# Designing a nanobody against a DUF1801 protein

Target, a DUF1801 domain-containing protein from an Anaerolineales bacterium: MIKKTKLTGTQEVELYIEETDHPLKNEIIALRKIILALDSDITEHIKWNAPSFCVNGEDRFTFKLNSPQAVDIVFHRGAKVKVMPEGRLIEDPNGLLKWATNDRAVATFTNMNAIQNNEFILTELIKEWKKVTA

Starting nanobody, numbered sequentially along the chain: EVQLVESGGGLVQPGGSLRLSCAASGFIFKFADMSWVRQAPGKGLEWVSYIDFRNGETNYADSVKGRFTISRDNSKNTLYLQMNSLRAEDTASYYCARESLGRRRFDVWGQGTLVTVSS

Backbone model:
Amino acid sequence: MIKKTKLTGTQEVELYIEETDHPLKNEIIALRKIILALDSDITEHIKWNAPSFCVNGEDRFTFKLNSPQAVDIVFHRGAKVKVMPEGRLIEDPNGLLKWATNDRAVATFTNMNAIQNNEFILTELIKEWKKVTA
Amino acid sequence: EVQLVESGGGLVQPGGSLRLSCAASGFIFKFADMSWVRQAPGKGLEWVSYIDFRNGETNYADSVKGRFTISRDNSKNTLYLQMNSLRAEDTASYYCARESLGRRRFDVWGQGTLVTVSS
Repeated sequence: MIKKTKLTGTQEVELYIEETDHPLKNEIIALRKIILALDSDITEHIKWNAPSFCVNGEDRFTFKLNSPQAVDIVFHRGAKVKVMPEGRLIEDPNGLLKWATNDRAVATFTNMNAIQNNEFILTELIKEWKKVTA
Repeated sequence: EVQLVESGGGLVQPGGSLRLSCAASGFIFKFADMSWVRQAPGKGLEWVSYIDFRNGETNYADSVKGRFTISRDNSKNTLYLQMNSLRAEDTASYYCARESLGRRRFDVWGQGTLVTVSS
């Protein structure tokens, strides 16, 4: 009997990227690199049918790829129910995030120029989210 | 186009068995967590069962434990629900659904297949 080898989280994401026909595949790859470059402690796997990035083993940033016209990054606190904070978890002075709740927000990118123009802002938001949800 | 299409519903007698299928297309099925959800006539939605794509963990509503089995075949992009020891109260439209970020959130639904349990 040959036993199937389990994929690592990174192998899952690599296979997903290889197989996806999303029109913004290059943007997905670019955003993945930006997130992973922030900290060697950020890990990745597939969850909710998309690349998802973990801090201390808990999902915090997850791609939403339902639209062929956008790559969304969902900032969140993972799958477990938590007490809702009284206010938004971080400041967003440049307005890059669209907030669904005080602990869930979405950054949307529609092309490579948008990523390049907002890379510094996105990086700062990810760092702050990581810090406050640690 | 992302689609889920259920089949295998029908009329069955109490105590009988039925196997539902859900064909998936337009997304990478093997990386999706999947659920079955049902709706009895004139009632609200009731979550039935869940299967994790990575470790195969399954969960069931108390009303179906021991009688229903969720499974998947990634080579066929298909989700299954084996329903045994069927009861009148299992009469419902059965939907397969793709799990989304959030507790019991679903971003893709099928159109449903009707199961009627009747003498």

All structures and binding outcomes here are computed predictions, not laboratory measurements.

## Around target Lys47 and Trp48

Q: In the starting nanobody, the first reference, Asp33 forms a salt bridge with target Lys47, and Leu101 rests on target Trp48, Val74, His76 and Arg104. Following D33S/L101F, how does binding compare?

A: It is predicted to be far worse. Ser33 has no stable partner, while Phe101 trades target Arg104 for Thr62. The lost salt bridge is a plausible cause.

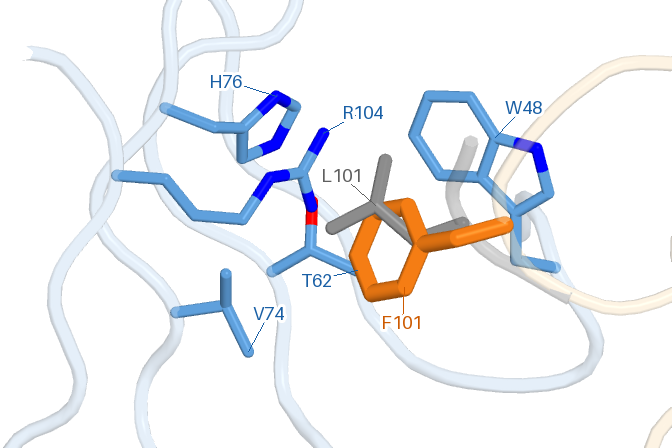
L101F, with the old side chain gray, the new one orange, and target Trp48, Thr62, Val74, His76 and Arg104 blue. Here and below, any dashes link polar atoms that lie close in one sampled model; the text goes by what most predictions agree on, which may be fewer bonds.

Q: Binder Ala32 lies against target Asn49. How does A32S/L101F, again replacing that leucine, look for binding?

A: Poor; predicted binding deteriorates. Ser32 hydrogen-bonds to Asn49, and Phe101 keeps leucine's partners while adding target Thr62. These contacts do not explain the decline.

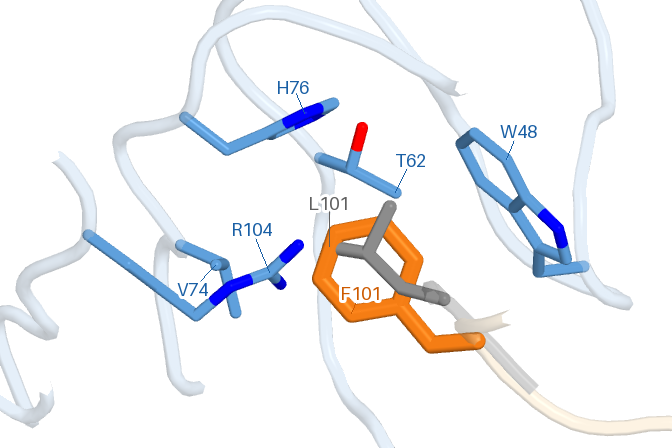
L101F among target Trp48, Thr62, Val74 and His76.

## The target's helix and nearby strands

Q: Binder Ile28 and Phe31 cover the target helix around Tyr16, Asp107 hydrogen-bonds to target Asn66, and Asp52 has no lasting contact. What does I28L/F31Y/D52Q/D107L do to the strength of the complex?

A: It greatly weakens the modelled complex. The candidate cannot be placed reliably, so disturbed helix packing is only one possible reason.

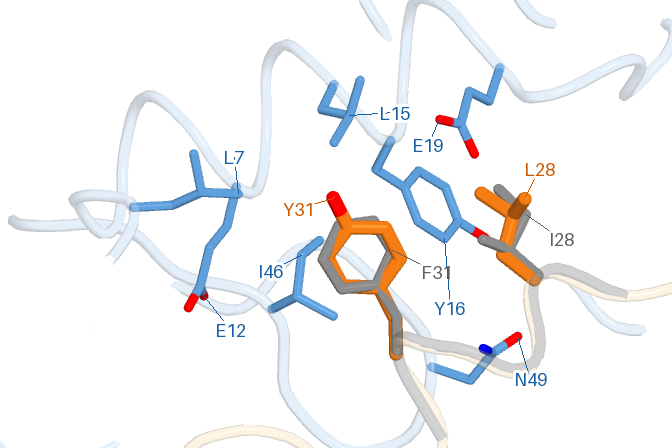
F31Y/I28L overlaid on the reference pose, near target Leu15, Tyr16 and Glu19.

Q: Binder Lys30 and Arg54 pair with target Glu19 and Glu12 respectively, while Arg105 and Phe106 lack stable partners. Following K30R/R54Y/R105G/F106Y, how does the candidate compare with the reference?

A: It is expected to bind much worse, and its position is uncertain. Uncharged tyrosine cannot reproduce Arg54's salt bridge, which may contribute.

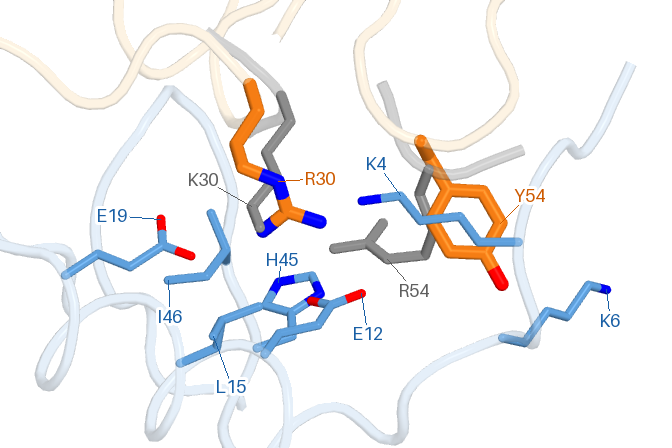
R54Y/K30R with target Glu12, Glu19 and Ile46.

Q: Binder Arg98 hydrogen-bonds to target Asn49 and Asn66. How does K30W/R98Y look, replacing both it and the lysine paired with target Glu19?

A: Very poor; computed binding falls sharply, with no dependable arrangement. Bulky, neutral aromatics may be ill suited to these polar partners.

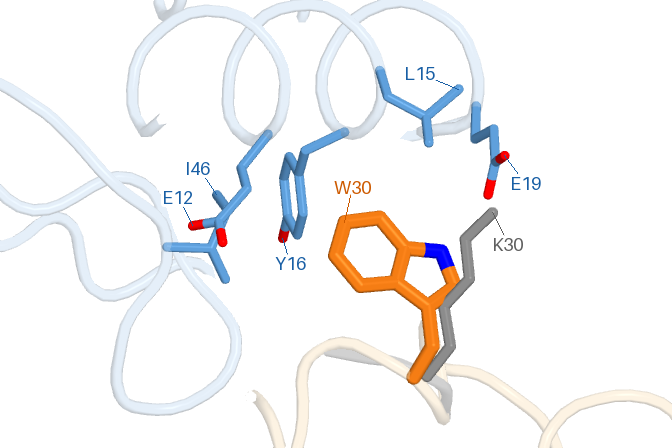
K30W overlaid on the reference pose, near target Leu15, Tyr16 and Glu19.

Q: Binder Gly102 only grazes target Arg104. What does K30R/A32S/L101F/G102L, which also alters the partners of target Glu19, Asn49 and Trp48, do to the complex?

A: It is predicted to weaken it. Arg30 keeps the salt bridge, Ser32 hydrogen-bonds to Asn49, Phe101 trades target Val74 for Thr62, and Leu102 reaches target Lys64. Perhaps this CDR3 loop accommodates the larger side chains awkwardly.

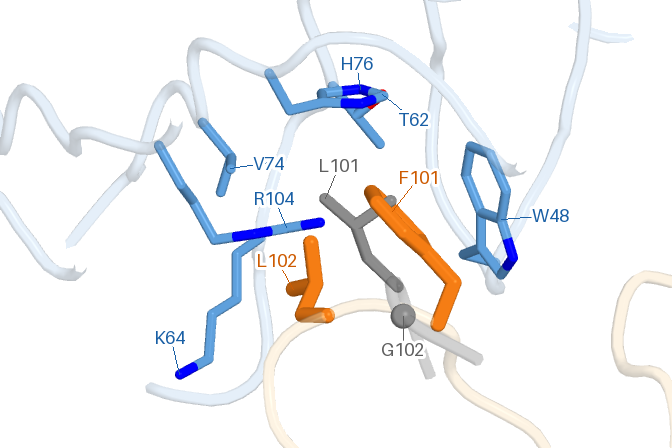
L101F/G102L beside target Trp48, Thr62, Lys64 and His76.

Q: Binder Phe31 and Phe53 both lean on target Ile46, Asp33 pairs with target Lys47, and Leu101 meets target Trp48. Following F31L/D33W/F53L/L101F, how does binding compare?

A: It is far worse in the prediction, which yields no trustworthy contacts. Reduced aromatic packing and the lost charge could both matter.

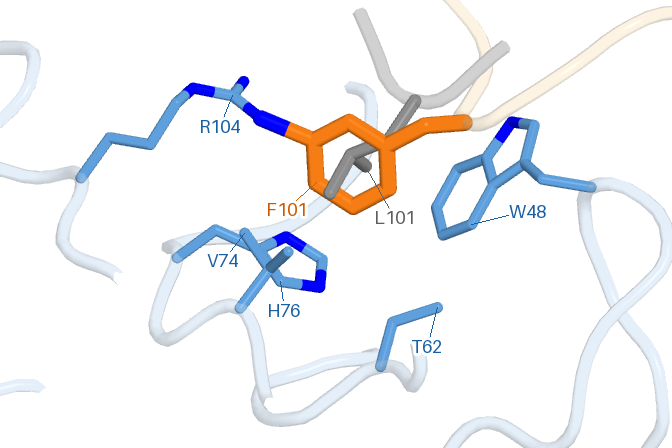
L101F with target Trp48, Val74, His76 and Arg104.

Q: Besides pairing with target Glu12, binder Arg54 hydrogen-bonds to the target's Ile46 backbone. Binder Ser100 brushes target Trp48. How does R54L/S100W look?

A: Very poor; predicted binding drops steeply, and the placement is unresolved. Leucine cannot make arginine's polar bonds, and tryptophan may crowd Trp48.

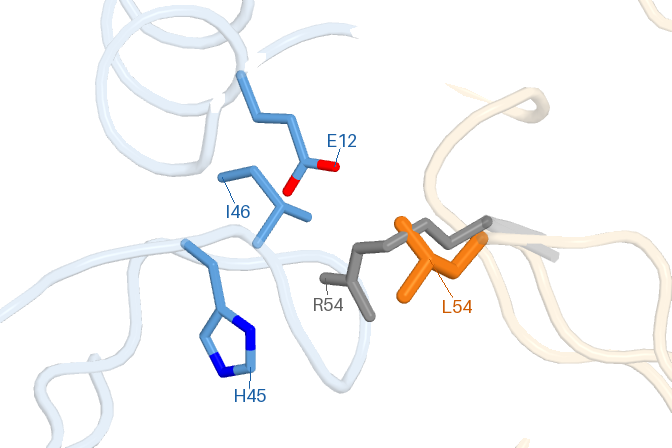
R54L overlaid on the reference pose, near target Glu12, His45 and Ile46.

## The target's Asn49 loop and its surroundings

Q: Binder Glu99 and Ser100 skim target Trp48, while Ala32 meets target Asn49 and Asp107 bonds to target Asn66. What does A32S/E99Y/S100K/D107L do to the complex?

A: It is expected to weaken it severely. No reliable geometry emerges, though added bulk at position 100 is again a suspect.

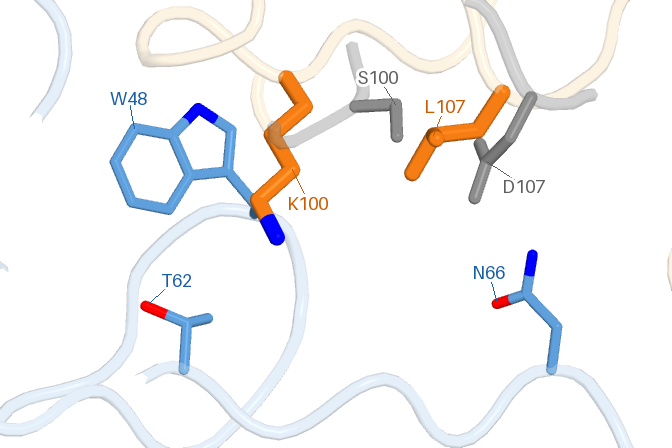
D107L/S100K overlaid on the reference pose, near target Trp48, Thr62 and Asn66.

Q: R98T/E99Y replaces the arginine bonded to target Asn49 and Asn66 and the glutamate near target Trp48. How does this candidate compare?

A: It is predicted to bind worse than the reference. Thr98 holds no stable contact, Tyr99 only brushes the target, and binder Asp107 releases Asn66. New packing by binder Phe27 and Leu101 apparently cannot offset the missing hydrogen bonds.

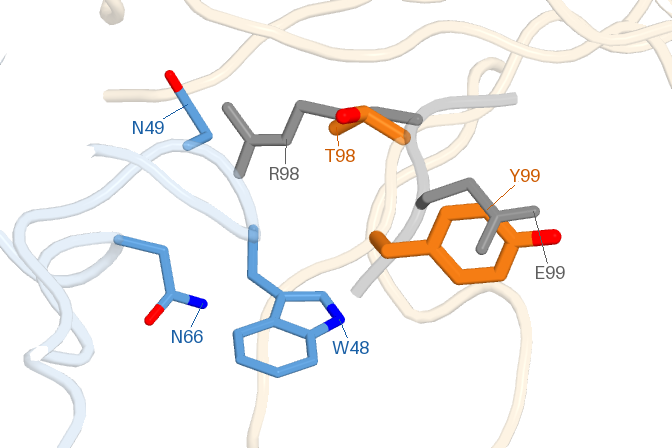
R98T/E99Y beside target Trp48, Asn49 and Asn66.

Q: With binder Ala32 against target Asn49 and Ser100 just reaching target Trp48, how does A32S/S100G look?

A: Promising: predicted binding improves, and this becomes the reference. Ser32 hydrogen-bonds to Asn49, and the Gly100 backbone to Trp48. Binder Leu101 gains target Thr62, although Asp107 loses its bond. Glycine's small size and flexibility may help the loop settle, but neither mutation is tested alone.

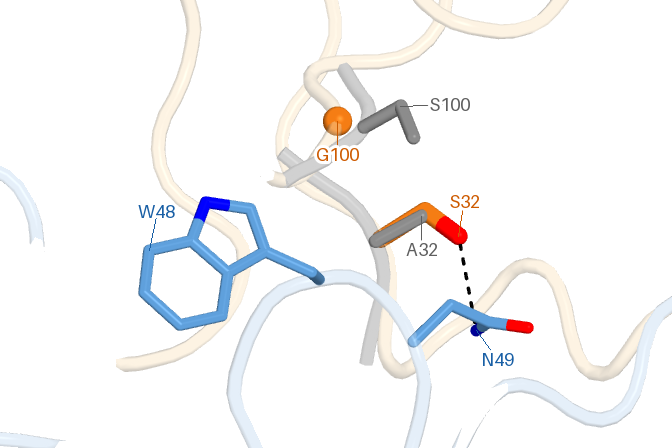
A32S/S100G beside target Trp48 and Asn49.

Q: In this reference, binder Glu99 grazes target Trp48 and binder Arg103 has no persistent partner. What does E99Y/R103D do to the complex?

A: It weakens the modelled complex. Tyr99 still only grazes Trp48 and Asp103 finds no stable partner, so the contacts leave the loss unexplained.

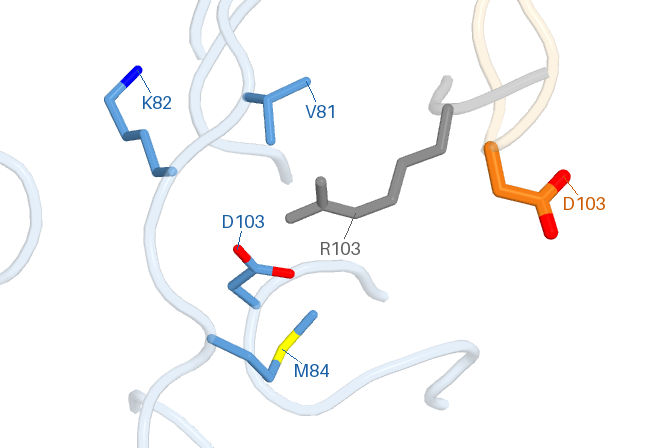
Binder R103D near target Val81, Lys82 and Met84.

Q: Binder Phe31 nestles among target Glu12, Leu15, Tyr16 and Ile46, and Leu101 covers the patch beside target Trp48. Following F31W/L101F, how does binding compare?

A: It is predicted to be much worse. Trp31 keeps those partners and adds a hydrogen bond to target Glu19, while Phe101 loses target Arg104. The contacts scarcely explain so large a drop; tryptophan may be too big here.

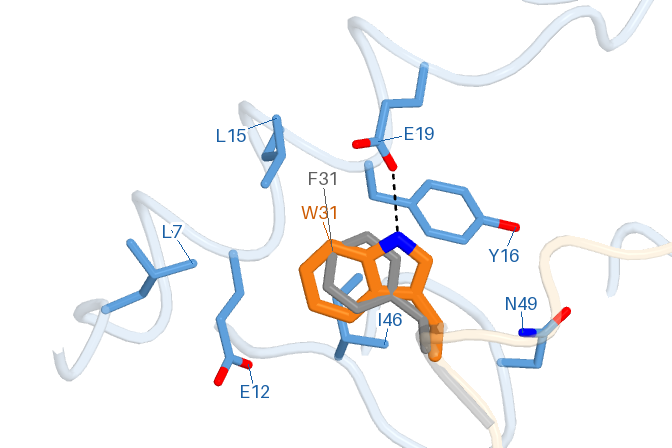
F31W among target Leu15, Tyr16, Glu19 and Ile46.

## The CDR3 tip and the charged contacts

Q: Binder Lys30 pairs with target Glu19, Leu101 rests on the Trp48 patch, Gly102 skims target Arg104, and Arg105 lacks a stable partner. How does K30R/L101F/G102L/R105G look?

A: Promising: computed binding improves, making this the reference. Arg30 retains the salt bridge, Phe101 keeps most of the patch, and Leu102 lies across target Trp48, His76, Gly78 and Ala79. Binder Glu99 gains a backbone hydrogen bond to target Asn49 as Ile28 loses one. This candidate differs from the earlier K30R/A32S/L101F/G102L only by Gly100 and Gly105, suggesting that one or both glycines help the larger residues fit.

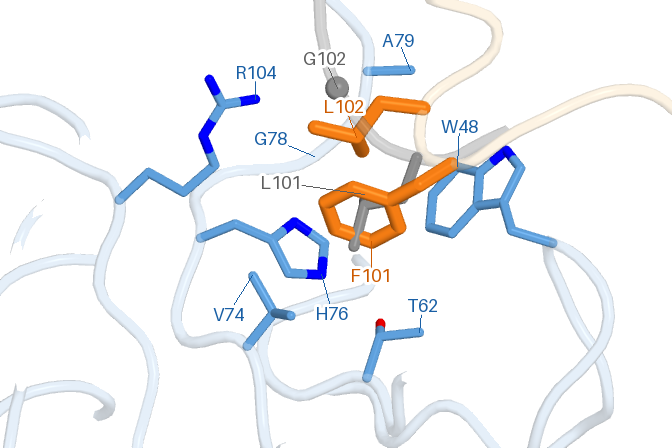
L101F/G102L beside target Trp48, His76, Gly78 and Ala79.

Q: The binder's Arg104 now sits near the target's own Arg104, while binder Asn55 has no lasting contact. What does N55D/R104D do to the complex?

A: It strengthens it in the prediction, and both mutations join the reference. Asp104 forms a salt bridge with target Arg104, which binder Phe101 now also touches, and binder Arg103 hydrogen-bonds to the target backbone at Gly78 and Ala79. Asp55 remains unengaged. Turning repulsion into attraction is a likely reason, though the two mutations are not separated.

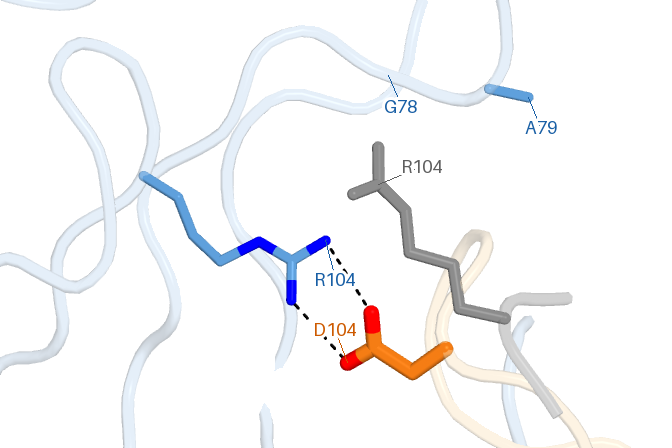
Binder R104D beside target Gly78, Ala79 and Arg104.

Q: Binder Arg103 makes those bonds and rests on target Val81, while Glu99 bonds through its backbone to target Asn49. Following E99L/R103L, how does the candidate compare?

A: It is expected to bind worse. Leu99 preserves the backbone bond, but Leu103 merely lies against target Ala79. Losing arginine's hydrogen bonds probably outweighs removing its charge from near target Arg104.

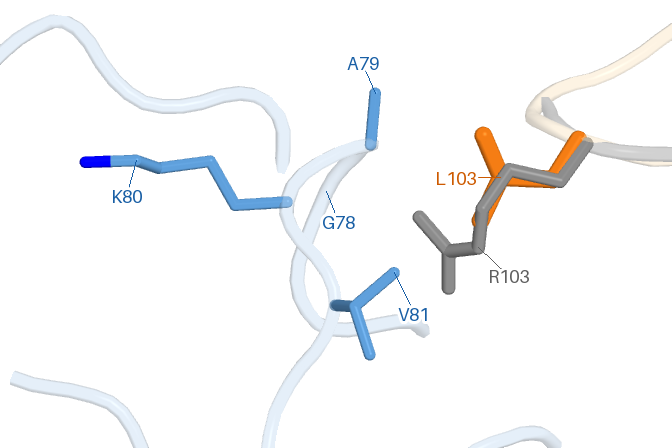
R103L beside target Gly78, Ala79, Lys80 and Val81.

Q: Binder Phe53 and Arg54 engage target Glu12 and Ile46, Gly100 brushes target Trp48 and Asn49, and Asp104 pairs with target Arg104. How does F53W/R54K/G100A/D104I look?

A: Very poor; predicted binding deteriorates greatly. Trp53 keeps its partners, and Lys54 retains the Glu12 salt bridge but loses target Lys6 and Ile46. Ala100 only skims Trp48, Ile104 disengages, and binder Phe31, Phe101 and Arg103 also shed contacts. These losses probably add up.

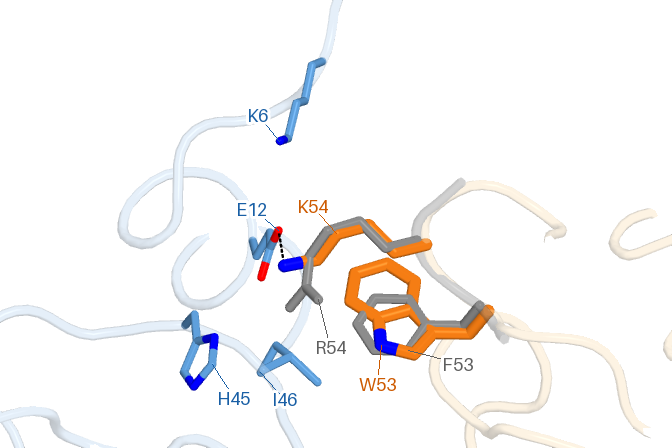
R54K/F53W beside target Lys6, Glu12, His45 and Ile46.

Q: Binder Arg30 pairs with target Glu19, and Gly100 lies near target Trp48 and Asn49. What does R30K/G100I do to the complex?

A: It greatly weakens the predicted complex. Lys30 keeps the salt bridge and Ile100 hardly meets Trp48, so the contacts reveal little. Since earlier references carry Lys30, a loop constrained by branched isoleucine seems the likelier cause.

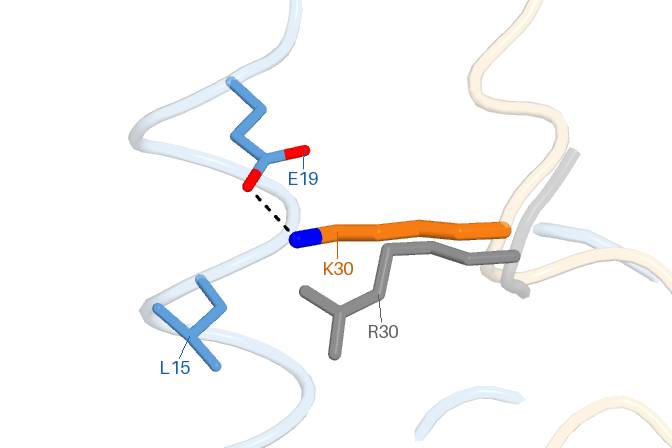
R30K beside target Leu15 and Glu19.

## The whole interface

The best design carries K30R/A32S/N55D/S100G/L101F/G102L/R104D/R105G. It is predicted to bind far better than the starting nanobody, with a confidently modelled interface.

Its sequence: EVQLVESGGGLVQPGGSLRLSCAASGFIFRFSDMSWVRQAPGKGLEWVSYIDFRDGETNYADSVKGRFTISRDNSKNTLYLQMNSLRAEDTASYYCAREGFLRDGFDVWGQGTLVTVSS

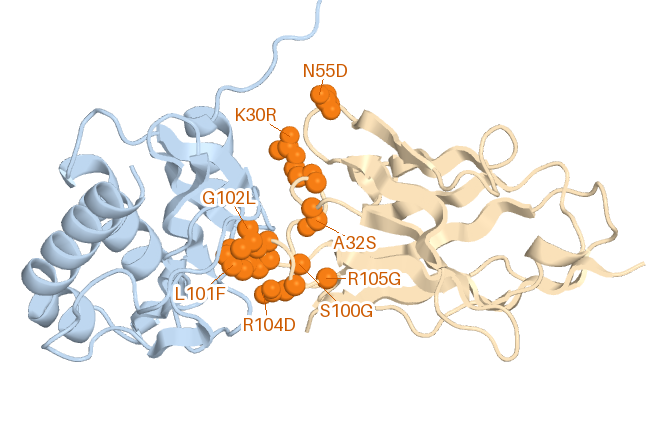
The final complex, with the target pale blue, the binder pale orange and the mutated side chains as orange spheres.

Along the target's helix and Ile46, the predictions favor hydrophobic packing by binder Ile28, Phe31 and Phe53, flanked by positive charges: arginine or lysine at 30 for target Glu19, and arginine at 54 for target Glu12 and the Ile46 backbone. Binder Ser32, Arg98 and the backbone at 99 hold target Asn49, and Asp107 again bonds to target Asn66.

In CDR3, they favor hydrophobic Phe101 and Leu102 over target Trp48 when accompanied by glycines at 100 and 105. Binder Arg103 supplies hydrogen bonds to the target's Gly78 loop, and an acidic side chain at 104 complements target Arg104.

Because every candidate combines mutations, the cautions are inferences. The predictions disfavor enlarging binder position 100, resizing Phe31, replacing Asp33, Arg54, Arg98 or Arg103, and leaving a positive charge at binder position 104.